# Fitting a nanobody to Golgi phosphoprotein 3

A protein surface that mixes greasy side chains with polar backbone poses a chemical problem: a binder must cover the nonpolar parts without stranding the polar groups it shields from water. The site studied here, on Golgi phosphoprotein 3 (GPP34) from Streptosporangiaceae, is such a surface, built from strands, helices and loops. The binder is a 120-residue nanobody.

Target sequence: MHDNSTGRIRLHARLAGLGLAAAILGELMLTGRTTVGLAAGQIRLVVLDTTPPEDALVRTALGHIIAEPSHRFHTWLQFFARTALADVAARMTAEGLLRPPGGRLSRRQAPADVNVAAWPGGRVNLAIQRGERLNVQDSVLLGLLVATGGNRLVLWEQSPKYFADSIAALPAPLRELIAQTEAAVGDSIISRR

Starting nanobody: EVQLVESGGGLVQPGGSLRLSCAASGFTISTYTMAWFRQAPGKEREFVAESFWNGGIKYGASVVGRFTMSRDDSKNTVYLQMNSLRAEDTAVYYCAASNGVGVRERADYWGQGTLVTVSS

Residues are numbered sequentially along each chain, not by an antibody scheme. Every structure and binding change below is a computed prediction, unconfirmed by measurement. Each mutant is built on the running best and compared with it.

## 1. K58Y

Here K58Y lowers predicted binding. The binder's Lys58, in CDR2, hydrogen-bonds to the backbone of target Val47 and rests against Leu48. The tyrosine mutant cannot be placed reliably on the target, so its contacts are unknown; a rigid ring may fit poorly where a flexible chain lay. Lys58 stays.

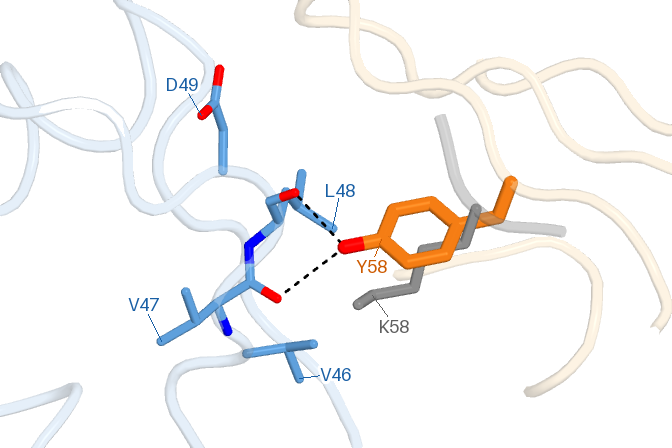
K58Y beside target Val46, Val47, Leu48 and Asp49, with the old side chain gray, the new one orange and target residues blue. The close-ups each come from a single predicted structure, whose polar contacts are dashed; some don't hold up in repeat predictions, and the text doesn't count them.

## 2. T31F and G100S

The model says T31F and G100S together weaken the interface. Beforehand, the binder's Thr31 in CDR1 lies against target Pro171, and Gly100 in CDR3 grazes Ala172 and Pro173. The mutant's placement is uncertain, and neither mutation can be blamed individually. Both are dropped.

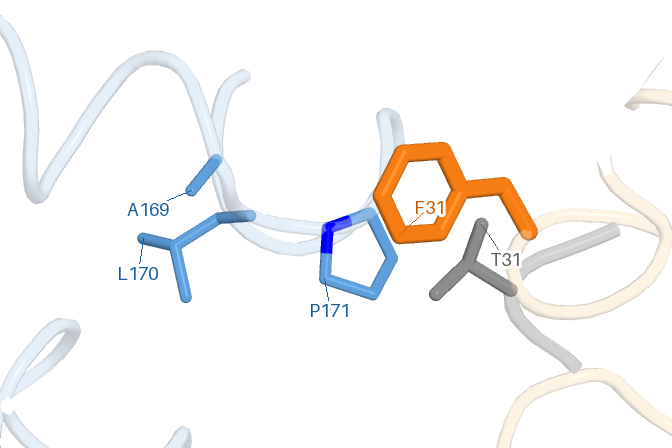
T31F near target Ala169, Leu170 and Pro171.

## 3. N99D

The N99D mutant is predicted to bind about as tightly as the running best. The binder's Asn99 in CDR3 only brushes target Ala172, whereas aspartate sits against it and forms a salt bridge with Arg175. The cost of stripping water from the charges may cancel their attraction. Asn99 stays.

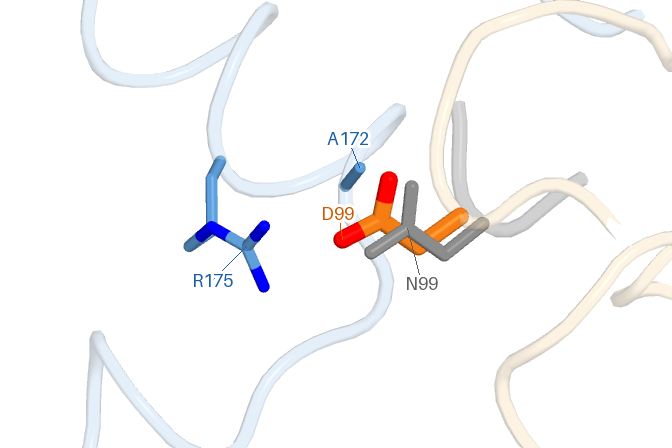
N99D beside target Ala172 and Arg175.

## 4. K58T

With K58T, the binder is expected to hold the target just as strongly. Threonine is short, and it loses both the hydrogen bond to target Val47 and the contact with Leu48. Those lysine contacts therefore seem to be worth little. The mutation is not kept.

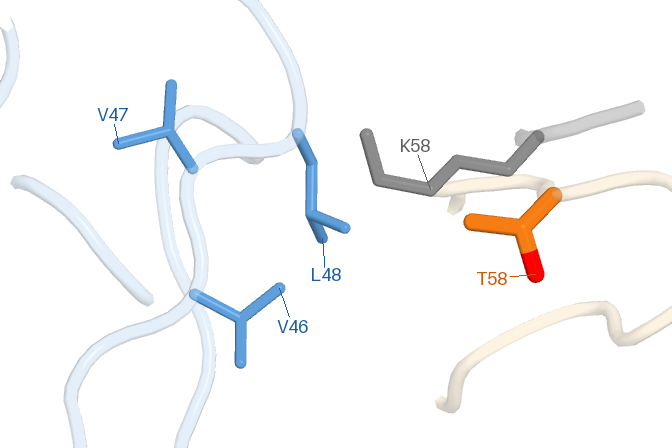
K58T near target Val46, Val47 and Leu48.

## 5. F52Y

Here F52Y keeps predicted binding steady. The binder's Phe52 in CDR2 lies against target Thr35, on a strand, and Leu48, in a loop. Tyrosine preserves both contacts, and its hydroxyl brings no evident benefit. Phe52 stays.

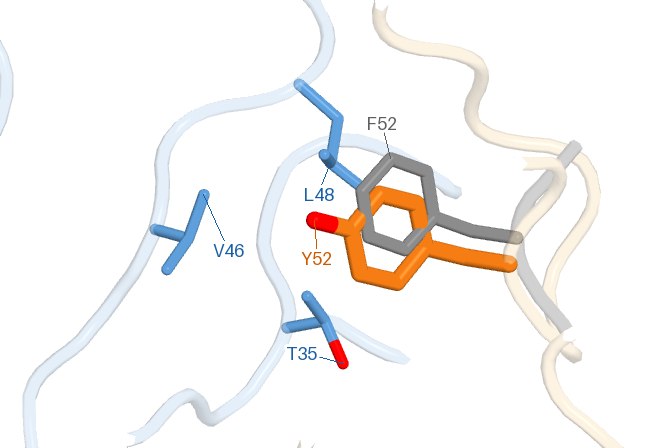
F52Y with target Thr35, Val46 and Leu48.

## 6. G56V and E105D

The model says G56V and E105D together strengthen the interface. In CDR2, the binder's Gly56 scarcely reaches target Leu48, while valine fits against both Leu48 and Gly32. In CDR3, Glu105 leans on target Leu38, while the shorter aspartate only skims Gly37 and Leu38. The binder's Lys58 also gains a hydrogen bond to the Leu48 backbone.

The added nonpolar contact of valine is a plausible explanation, but neither mutation is tested alone. Both enter the running best.

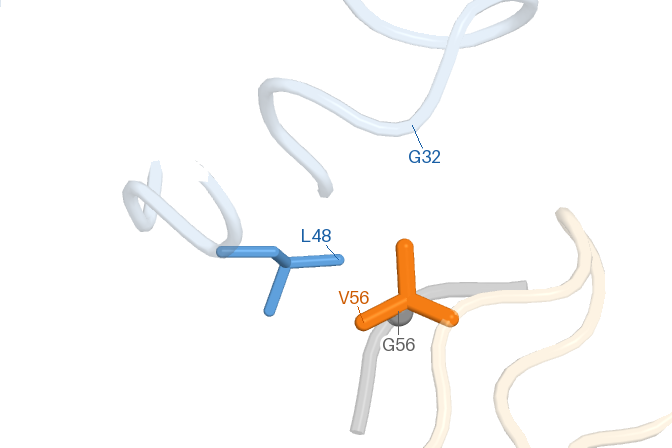
G56V beside target Gly32 and Leu48.

## 7. R106L

The R106L mutant should, by the prediction, bind about as tightly as the running best. Neither arginine nor leucine at this CDR3 position makes lasting contact with the target, which is consistent with their being interchangeable. Arg106 stays.

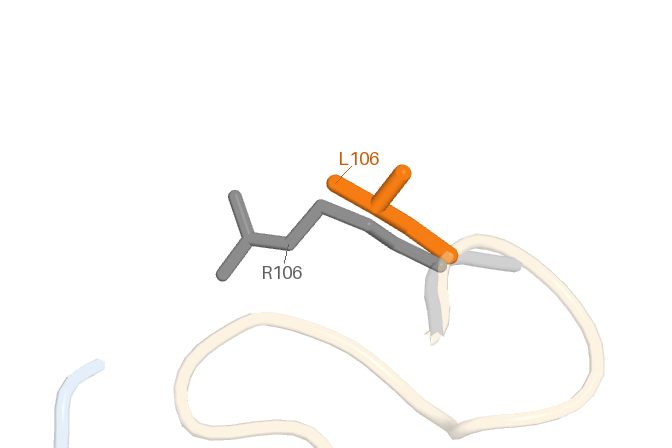
R106L, with no target residue close enough to be drawn.

## 8. F52L

If the binder carries F52L, it is expected to bind less strongly. Leucine keeps the contact with target Leu48 but loses Thr35, and a new contact between the binder's Val101 and target Ala172 does not compensate. Since phenylalanine and tyrosine both span Thr35 and Leu48, the reach of an aromatic ring probably matters. Phe52 stays.

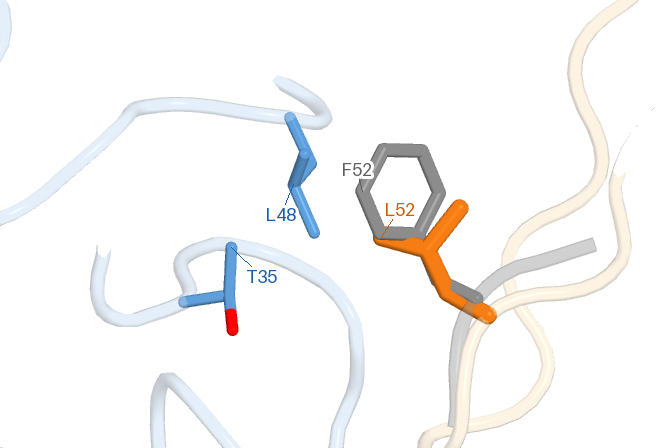
F52L with target Thr35 and Leu48.

## 9. T33N

Here T33N raises predicted binding by a large margin. Yet neither threonine nor asparagine at this CDR1 position touches the target consistently. The one gain is elsewhere, as the binder's Asp105 settles against target Leu38. The contacts do not explain so large an effect, though Asn33 might influence how the binding loops sit. It joins the running best.

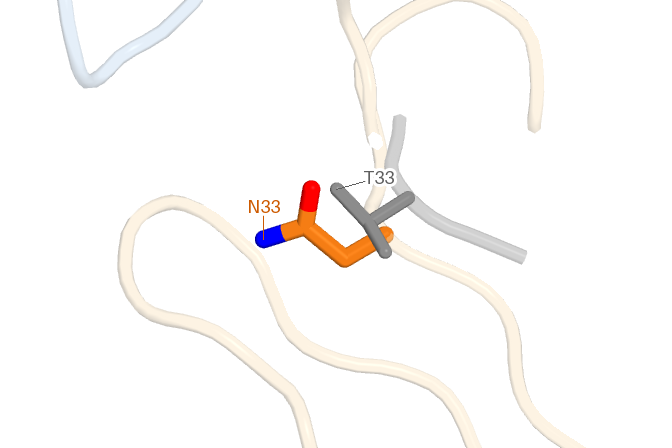
T33N, with no target residue near enough to be shown.

## 10. G100L

The model says G100L strengthens the interface. The binder's Gly100 has only glancing contact with target Thr35, Val36, Ala172 and Pro173. Leucine reaches Val36 on the strand and Ala172 and Glu176 on the helix, so it probably helps by filling the space between them with a nonpolar side chain. Leu100 is carried forward.

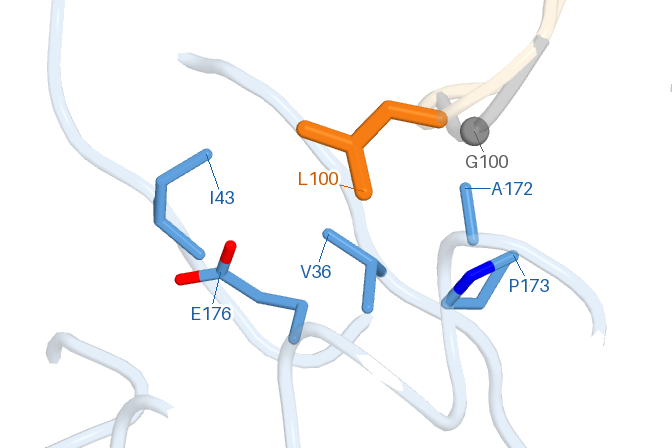
G100L among target Val36, Ile43, Ala172, Pro173 and Glu176.

## 11. D105G

The D105G mutant is predicted to bind less tightly than the running best. By now the binder's Asp105 both touches target Leu38 and hydrogen-bonds to its backbone. Glycine does neither, which likely loosens CDR3 from the strand, and may also make the loop floppier. Asp105 stays.

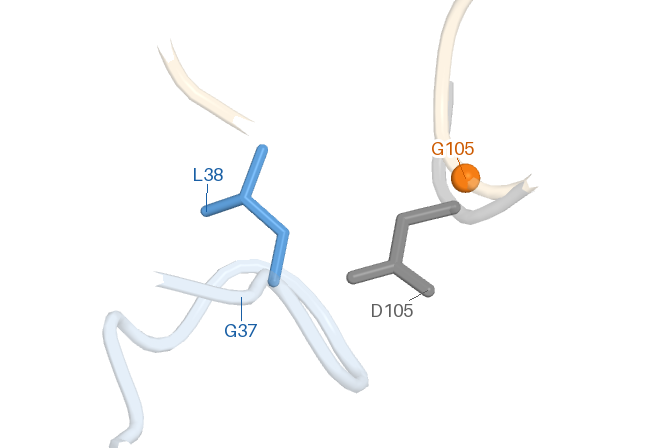
D105G beside target Gly37 and Leu38.

## 12. K58M

With K58M, the computed binding is essentially unchanged. Methionine keeps the contact with target Leu48 but gives up the hydrogen bond to its backbone. As with threonine, losing lysine's charge and hydrogen bond seems to cost little. Lys58 stays.

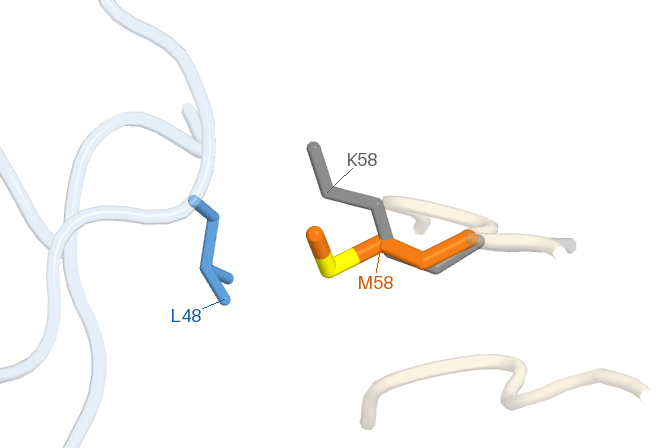
K58M beside target Leu48.

## 13. N99F

Here N99F lowers predicted binding. The binder's Asn99 lightly touches target Ala172, Pro173 and Arg175, while phenylalanine presses against Ala172 alone. The contacts give no clear cause, but a bulky nonpolar ring may be ill suited to this spot near charged Arg175. The mutation is dropped.

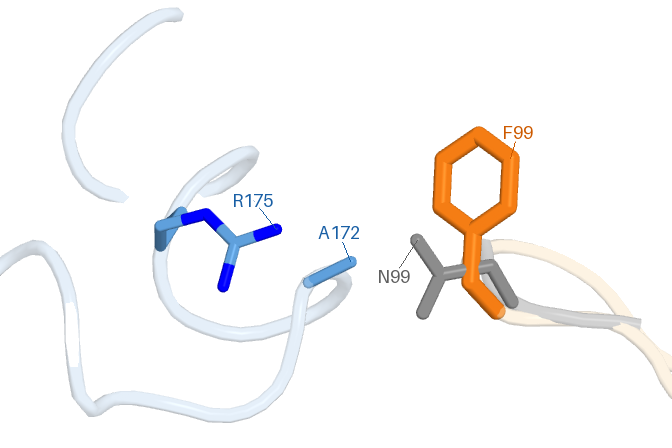
N99F near target Ala172 and Arg175.

## 14. N54R

The model says N54R weakens the interface. The amide-bearing Asn54, in the binder's CDR2, hydrogen-bonds to the backbones of target Met29 and Thr34. Arginine instead bonds to the Leu30 backbone and lies along Leu30 and Gly32. A long, flexible side chain appears to be a poor substitute for a compact one that ties helix and strand together. Asn54 stays.

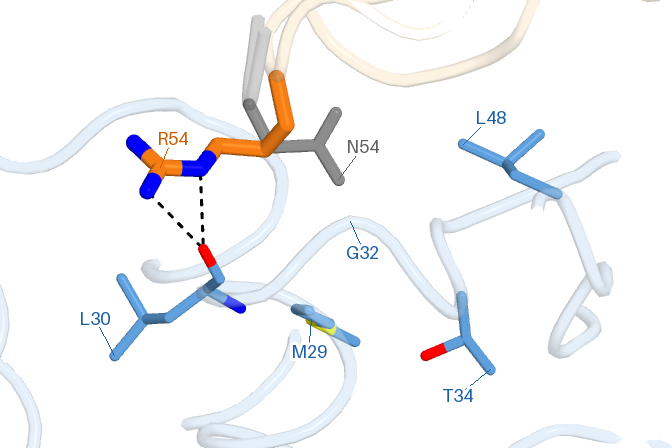
N54R among target Met29, Leu30, Gly32, Thr34 and Leu48.

## 15. N99R

The N99R mutant is predicted to bind about as tightly as the running best. Arginine makes firmer contact with target Ala172 than asparagine does, but brings a positive charge close to Arg175. With aspartate also making no difference, charge seems to count for little here, perhaps because water screens it. Asn99 stays.

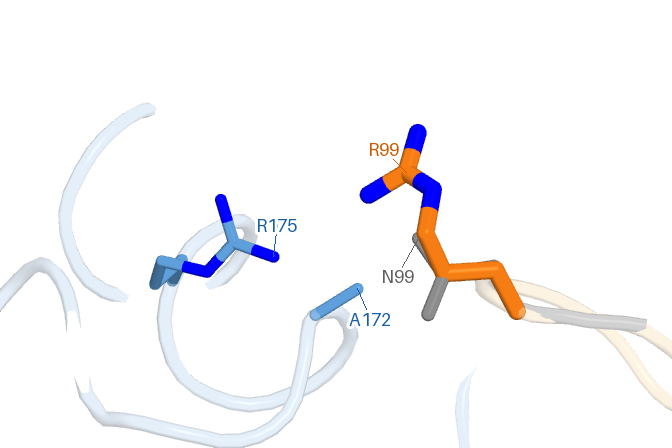
N99R near target Ala172 and Arg175.

## What the target wants

The best design overall is mutant 10, which carries T33N, G56V, G100L and E105D. It is predicted to bind far better than the starting nanobody, with a confidently modelled interface.

Final nanobody: EVQLVESGGGLVQPGGSLRLSCAASGFTISTYNMAWFRQAPGKEREFVAESFWNGVIKYGASVVGRFTMSRDDSKNTVYLQMNSLRAEDTAVYYCAASNLVGVRDRADYWGQGTLVTVSS

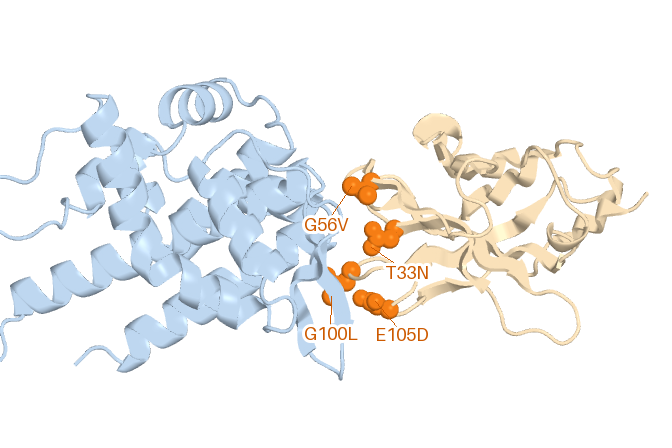
The final complex, with the target pale blue, the binder pale orange and the side chains that differ from the start as orange spheres.

In CDR2, the predictions favor an aromatic ring at binder position 52, spanning target Thr35 and Leu48, and a compact asparagine at 54, bonded to the Met29 and Thr34 backbones. Between them, Trp53 contacts target Met29, Pro171, Pro173 and Leu174 and hydrogen-bonds to Thr35; it looks central, though it is never mutated. Val56 covers target Gly32 and Leu48, but its benefit is seen only together with E105D.

In CDR3, they favor nonpolar Leu100 between the target's strand and helix, and Asp105 holding the Leu38 backbone. The untested Val101 lies along target Val36 to Leu38. In CDR1, Thr31 remains against target Pro171, and Asn33 is strongly favored despite having no persistent contact of its own.

Binder positions 58, 99 and 106 tolerate changes of charge, and a salt bridge to target Arg175 earns no predicted gain. The predictions argue against tyrosine at 58, phenylalanine at 99, leucine at 52, arginine at 54, glycine at 105, and the pairing of Phe31 with Ser100.